# Fitting a nanobody to an HPt domain

The surface covered by this nanobody is a mostly helical face of an HPt domain-containing protein from Spirochaetota. It combines a patch of aliphatic side chains with basic, acidic and neutral polar residues.

Target sequence: MEHFDKIALIKRVKNNDSLLSKLIEIAKEDIPEDIKTLEIQFKNAEYSKMKETAHSIKGTGLNMSFDYLAEIALELEKINETEYNSIPELITSLKNEFALLLKEL

Starting nanobody: EVQLVESGGGLVQTGGSLRLSCTASGSSFSVFFMGWYRQVPGTQYELVAGILSGGSTMYEDSVKGRFTISRDNAKNTLYLQMNSLKPEDTGMYYCAGFFRGEAPFSWGQGTQVTVSS

Each chain is numbered sequentially, without an antibody numbering scheme. At the start, the binder's CDR1 and CDR2 lie over target L19, K22 and I26, its CDR3 reaches target R12, D34 and N63, and its framework meets the loop around target K14. All structures and changes in binding described here are computed, not measured. Each design is compared with the template, the best design up to that point.

## Design 1

What follows from making F32→L and E102→G in the binder?

Prediction: The design ranks about level with the template, which stays in place. Binder F32 rests against target I26, D30 and T60, whereas the smaller leucine only grazes I26 and D30. Binder G102 lacks the glutamate's backbone hydrogen bond to target N63, and binder A103 leaves target L62. The contacts do not explain why these losses are tolerated.

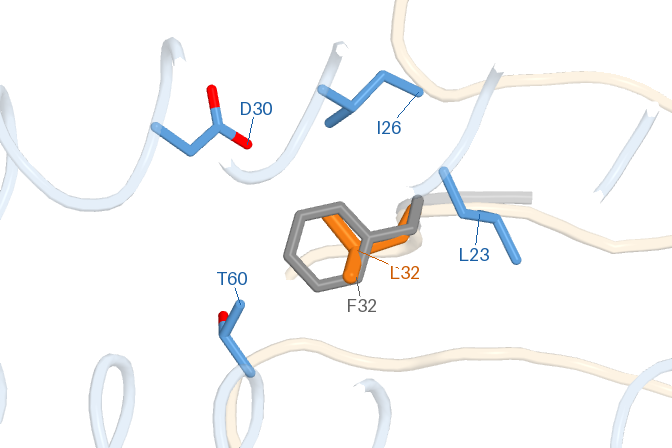
Binder F32→L, with the old side chain gray, the new one orange, and target L23, I26, D30 and T60 blue. Each close-up shows one of several predicted models, with close polar atoms joined by dashes; the description keeps to bonds found in a majority of the models.

## Design 2

How does the binder fare with F32→S and F105→P?

Prediction: It ranks far worse and is dropped, with no reliable placement on the target. Serine probably cannot replace the ring's packing against target I26, D30 and T60. Proline removes the ring lying on target R12 and, lacking an amide hydrogen, may disrupt the backbone bond to target N63. Either replacement could be responsible.

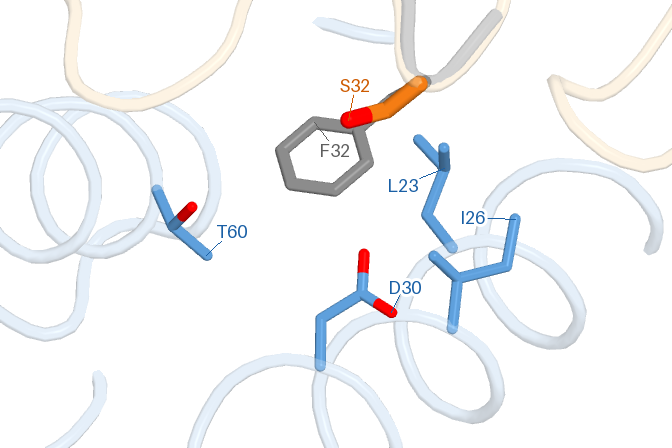
Binder F32→S, laid onto the template's pose, beside target L23, I26, D30 and T60.

## Design 3

What do F98→I and A103→S do in the binder's CDR3?

Prediction: They are expected to reduce affinity sharply and are not kept. In the template, binder F98 nestles among target L9, R12, V13, L23 and N63, while binder A103 touches target L62. The variant's binding geometry is uncertain, so a poor fit of branched isoleucine, or of polar serine beside leucine, is only conjecture.

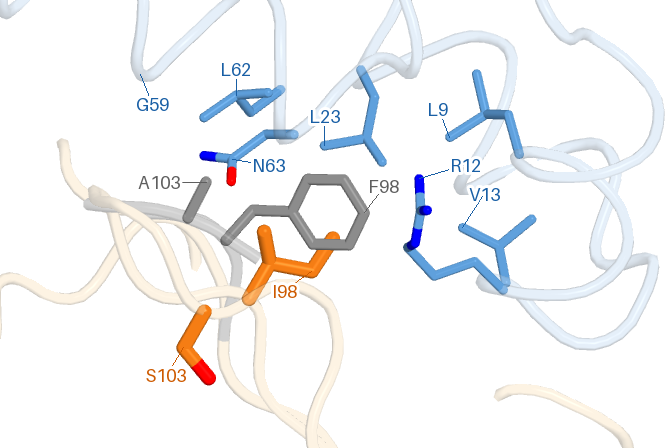
Binder F98→I and A103→S with target L9, R12, V13, L23, L62 and N63.

## Design 4

Where does a binder carrying S56→D, F98→M and F105→M rank?

Prediction: It ranks better and becomes the template. Binder M98 retains packing against target L23 and N63 only. Binder M105 stays on target R12 without the backbone bond to N63, and binder position 56 has no steady contact before or after. Flexible methionines may settle more easily than rigid rings, but the contacts alone do not account for the gain, and no replacement is isolated.

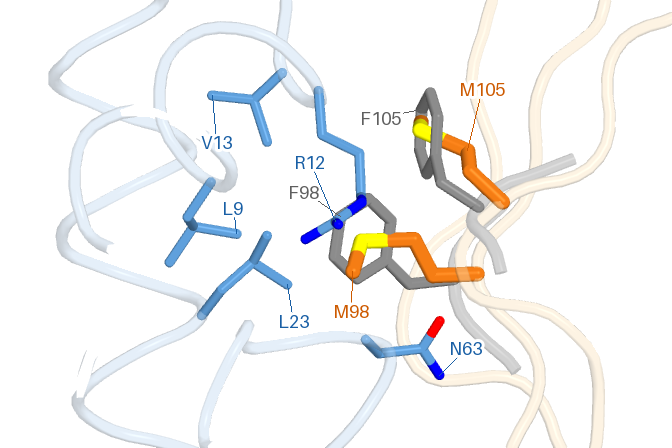
Binder F98→M and F105→M with target L9, R12, V13, L23 and N63.

## Design 5

What is the effect of binder F32→M alone?

Prediction: Predicted affinity increases, and the replacement joins the template. This CDR1 side chain shifts from target I26, T60 and N63 to T60 and M64, while binder M98 gains packing against target R12. The credit belongs to a single replacement, plausibly because a flexible nonpolar chain reaches toward target M64 in a way the ring cannot.

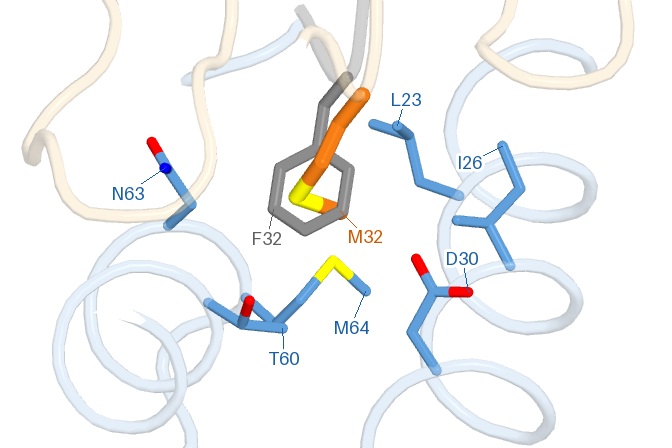
Binder F32→M among target I26, T60, N63 and M64.

## Design 6

How do binder F29→N and L52→W compare with the template?

Prediction: The pair is far inferior by the score and is discarded. Binder F29 has no lasting target contact, whereas L52, in CDR2, sits against target K22 and I26. No dependable complex emerges. Tryptophan may crowd the target helix, or asparagine may unsettle CDR1.

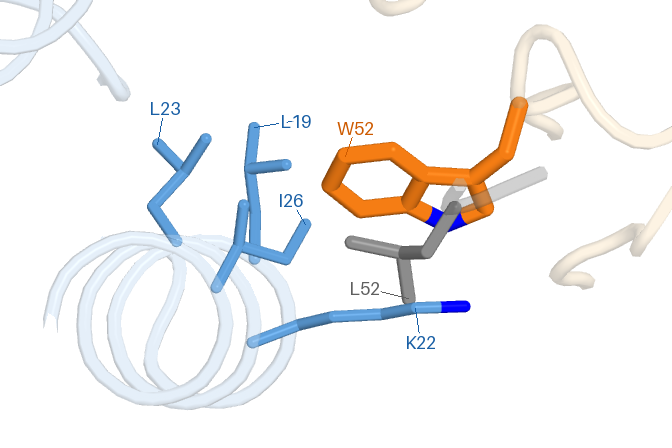
Binder L52→W beside target L19, K22, L23 and I26.

## Design 7

What happens when the binder takes L52→F, E102→V and A103→G?

Prediction: The combination is predicted to impair binding, so the template stands. Binder F52 adds target L19 and L23 to the leucine's contacts, and target K22 gains a salt bridge to binder D56 while losing binder M58. In CDR3, valine gives up the backbone bond to target N63, and glycine only brushes target L62. These losses may outweigh the wider packing, or the ring itself may fit poorly.

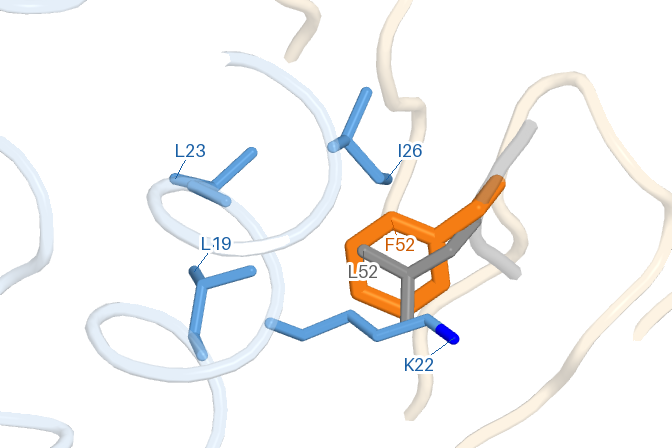
Binder L52→F beside target L19, K22, L23 and I26.

## Design 8

What comes of placing lysines in the binder through F33→K and R100→K?

Prediction: Predicted affinity decreases steeply, and neither is retained. The model finds no convincing pose. Binder F33 normally covers target L19, where burying a charge is probably costly. At binder position 100, lysine preserves the charge but may not reproduce arginine's salt bridge to target D30.

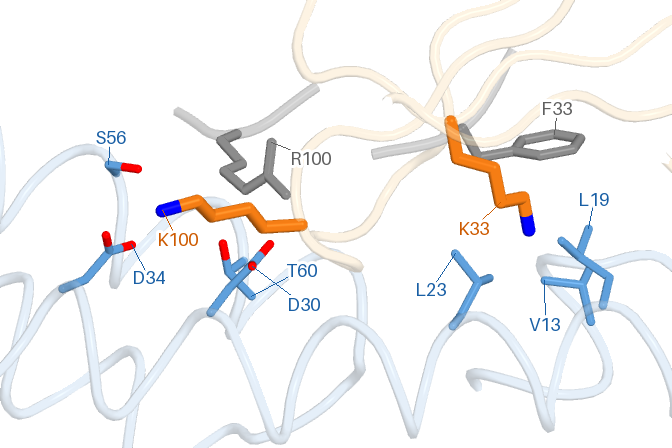
Binder F33→K and R100→K, overlaid on the template's pose, with target L19, L23, D30 and D34.

## Design 9

How does the binder respond to G101→S and P104→D?

Prediction: These replacements are expected to enhance affinity, and both enter the template. Binder P104 scarcely reaches target R12, but aspartate forms a salt bridge with it. Serine loses the glycine's backbone bond to target H55. Elsewhere, binder M32 gains target N63 and binder M105 gains target V13. The new charge pair is a likely contributor, although it is not tested alone.

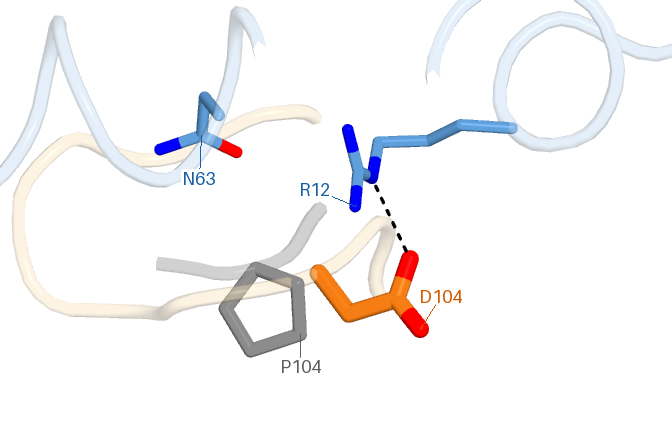
Binder P104→D with target R12 and N63.

## Design 10

What is the outcome of binder M58→I with A103→G?

Prediction: The design is superior by the score and becomes the template. Isoleucine covers the same target residues as methionine, S18, L19 and K22, while glycine loosens contact with target L62. Binder Y37 gains packing on target V13 and binder D56 forms a salt bridge with target K22, though binder R100 loses a hydrogen bond to target T60. A subtle reseating of the binder may explain the gain.

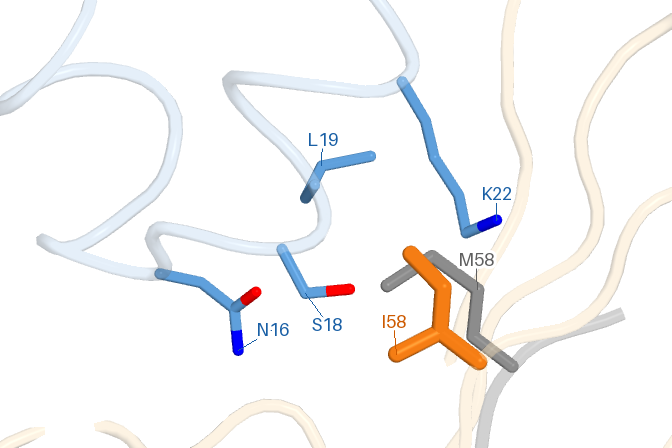
Binder M58→I beside target N16, S18, L19 and K22.

## Design 11

Where do S53→Y, I58→V and F99→I leave the binder?

Prediction: It ranks far worse, and the template is unchanged. The shorter valine keeps target K22 but loses S18 and L19, while tyrosine merely skims target I26 and D30. Binder I99 preserves its backbone bond to target N63, but binder E102 loses its own, and binder D56 loses its salt bridge. New packing by binder M32 and L52 apparently cannot compensate.

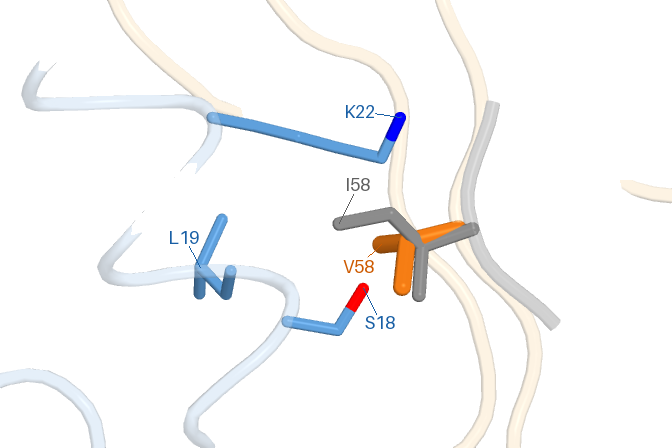
Binder I58→V beside target S18, L19 and K22.

## Design 12

What results from binder M32→H together with F99→S?

Prediction: A large decrease in predicted affinity rules the pair out. Methionine's packing against target T60, N63 and M64 gives way to glancing contacts, suggesting that polar histidine suits this site poorly. Binder S99 keeps the backbone bond to target N63. Farther away, binder D56 loses its salt bridge to target K22, and binder I58 leaves target S18.

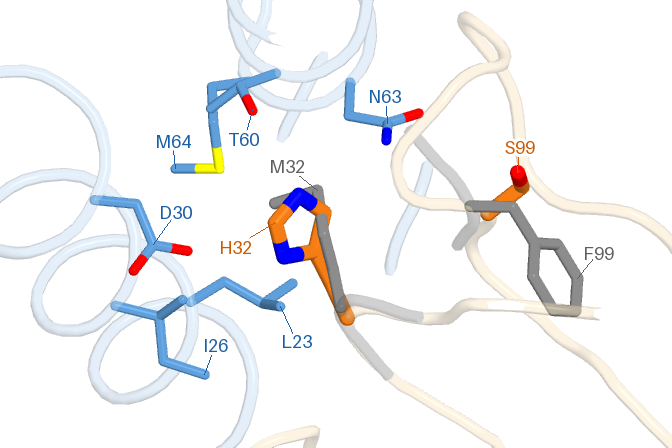
Binder M32→H and F99→S with target I26, T60, N63 and M64.

## Design 13

How do L52→F and D104→E affect the binder?

Prediction: They are expected to reduce affinity and are set aside. Glutamate carries the same charge as aspartate, yet loses both the salt bridge to target R12 and the backbone bond to target N63, so length may matter. Binder F52 again spreads onto target L19, while binder I58 loses target K22 and binder Y37 stops packing against target V13.

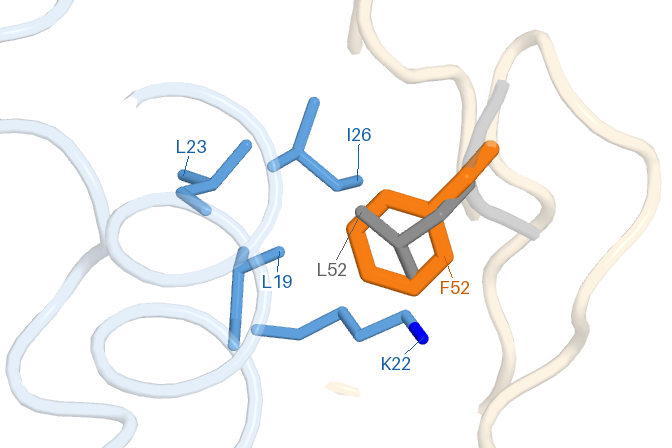
Binder L52→F with target L19, K22, L23 and I26.

## Design 14

What do F33→T, G103→D and D104→A mean for the binder?

Prediction: They are predicted to impair binding severely, and none is adopted. No trustworthy pose is available, but threonine probably covers target L19 less well than phenylalanine, and alanine cannot form a salt bridge with target R12. An aspartate one position earlier does not rescue the combination.

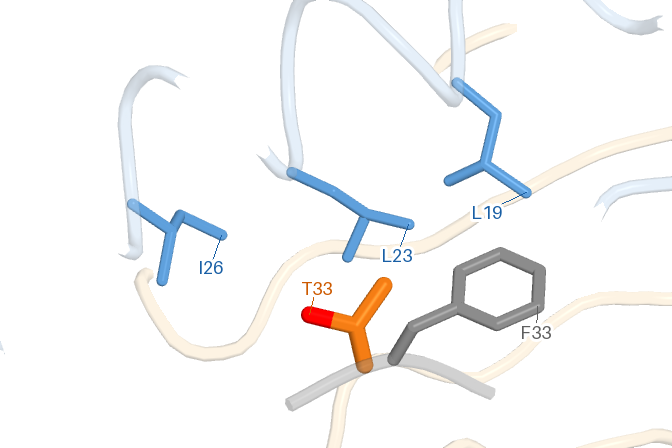
Binder F33→T, placed on the template's pose, with target L19, L23 and I26.

## Design 15

How does a binder with R100→H and S101→I perform?

Prediction: It is inferior by the score, so the template remains. Binder R100 forms salt bridges with target D30 and D34. Histidine, shorter and mostly neutral, instead packs against and hydrogen-bonds to target T60. Binder position 101 hardly touches target H55 either way, making the lost charge pairs the likelier cause.

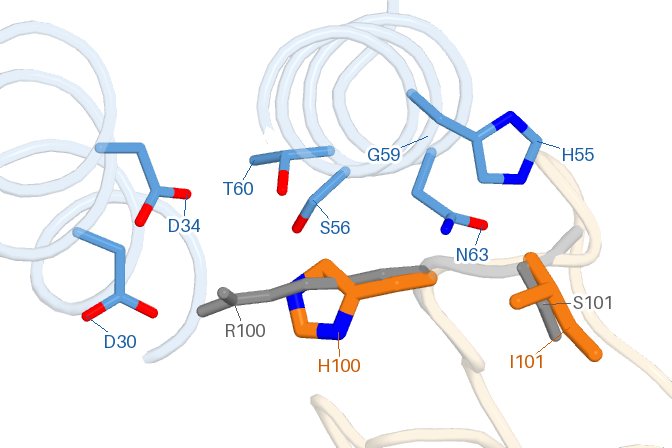
Binder R100→H and S101→I with target D30, D34, H55 and T60.

## Design 16

What happens with binder L52→W and E102→S?

Prediction: Predicted affinity decreases greatly, and both are rejected. Serine maintains the backbone bond to target N63. Tryptophan adds target L19 to K22, L23 and I26, but binder I58 loses target K22 and binder M105 loses target R12. Although binder R100 gains a hydrogen bond to target T60, the bulky ring may be pushing other contacts apart.

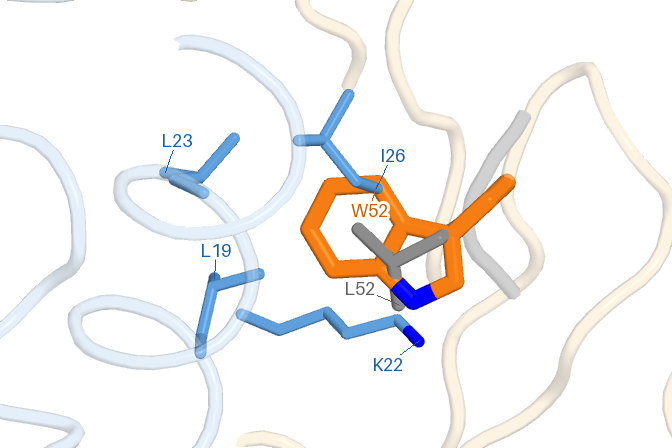
Binder L52→W with target L19, K22, L23 and I26.

## Design 17

How do binder F33→Y and F99→S rank against the template?

Prediction: They rank far worse and are not carried forward. Tyrosine still lies on target L19, and serine retains the backbone bond to target N63. However, binder Y37 loses its hydrogen bond and packing with target V13, and binder M32 leaves target N63. The added hydroxyl may disturb its neighbours, or the missing ring may be needed to shape CDR3.

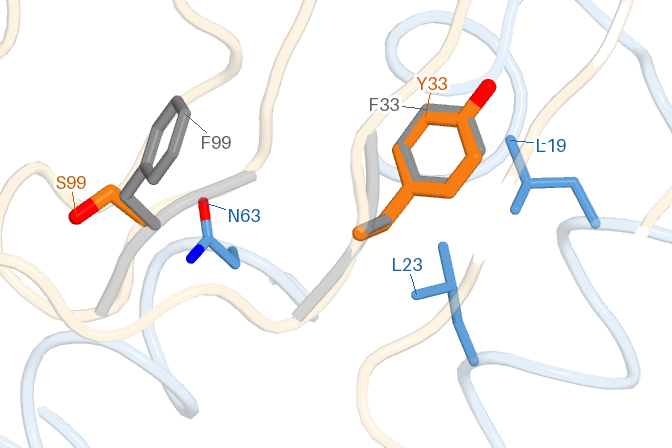
Binder F33→Y and F99→S with target L19, L23 and N63.

## What this target wants from a binder

Design 10 is the best overall, ranking far better than the start, with a confidently predicted interface. It carries F32→M, S56→D, M58→I, F98→M, G101→S, A103→G, P104→D and F105→M.

Final nanobody: EVQLVESGGGLVQTGGSLRLSCTASGSSFSVMFMGWYRQVPGTQYELVAGILSGGDTIYEDSVKGRFTISRDNAKNTLYLQMNSLKPEDTGMYYCAGMFRSEGDMSWGQGTQVTVSS

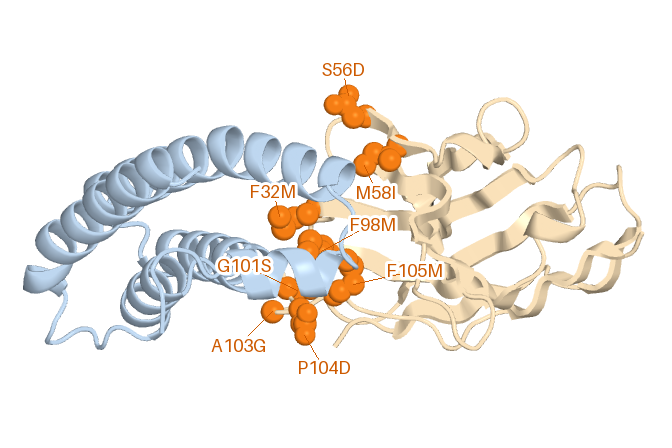
The final complex, with the target pale blue, the binder pale orange, and side chains that differ from the start as orange spheres.

The predictions favor flexible nonpolar side chains at binder positions 32, 98 and 105, where methionines together cover target R12, V13, L23, T60, N63 and M64. Only M32 shows its benefit in isolation. Along the target helix from S18 to I26, they favor binder F33, L52 and I58, with framework Y37, Y45, L47 and W107 holding the neighbouring loop region.

Around this packing, the favored charges complement the target: binder R100 faces target D30 and D34, binder D104 faces target R12, and binder D56 faces target K22. Target N63 anchors CDR3 through backbone hydrogen bonds at binder positions 99, 102 and 104.

The predictions disfavor binders with aromatic rings at 52, polar residues at 32, isoleucine at 98, valine at 58, proline at 105, or replacements of F33, F99, R100 or D104. Each warning comes from combined replacements, so individual blame remains uncertain. Overall, the predictions favor side chains of fitting size and charge over those that simply touch more of the target.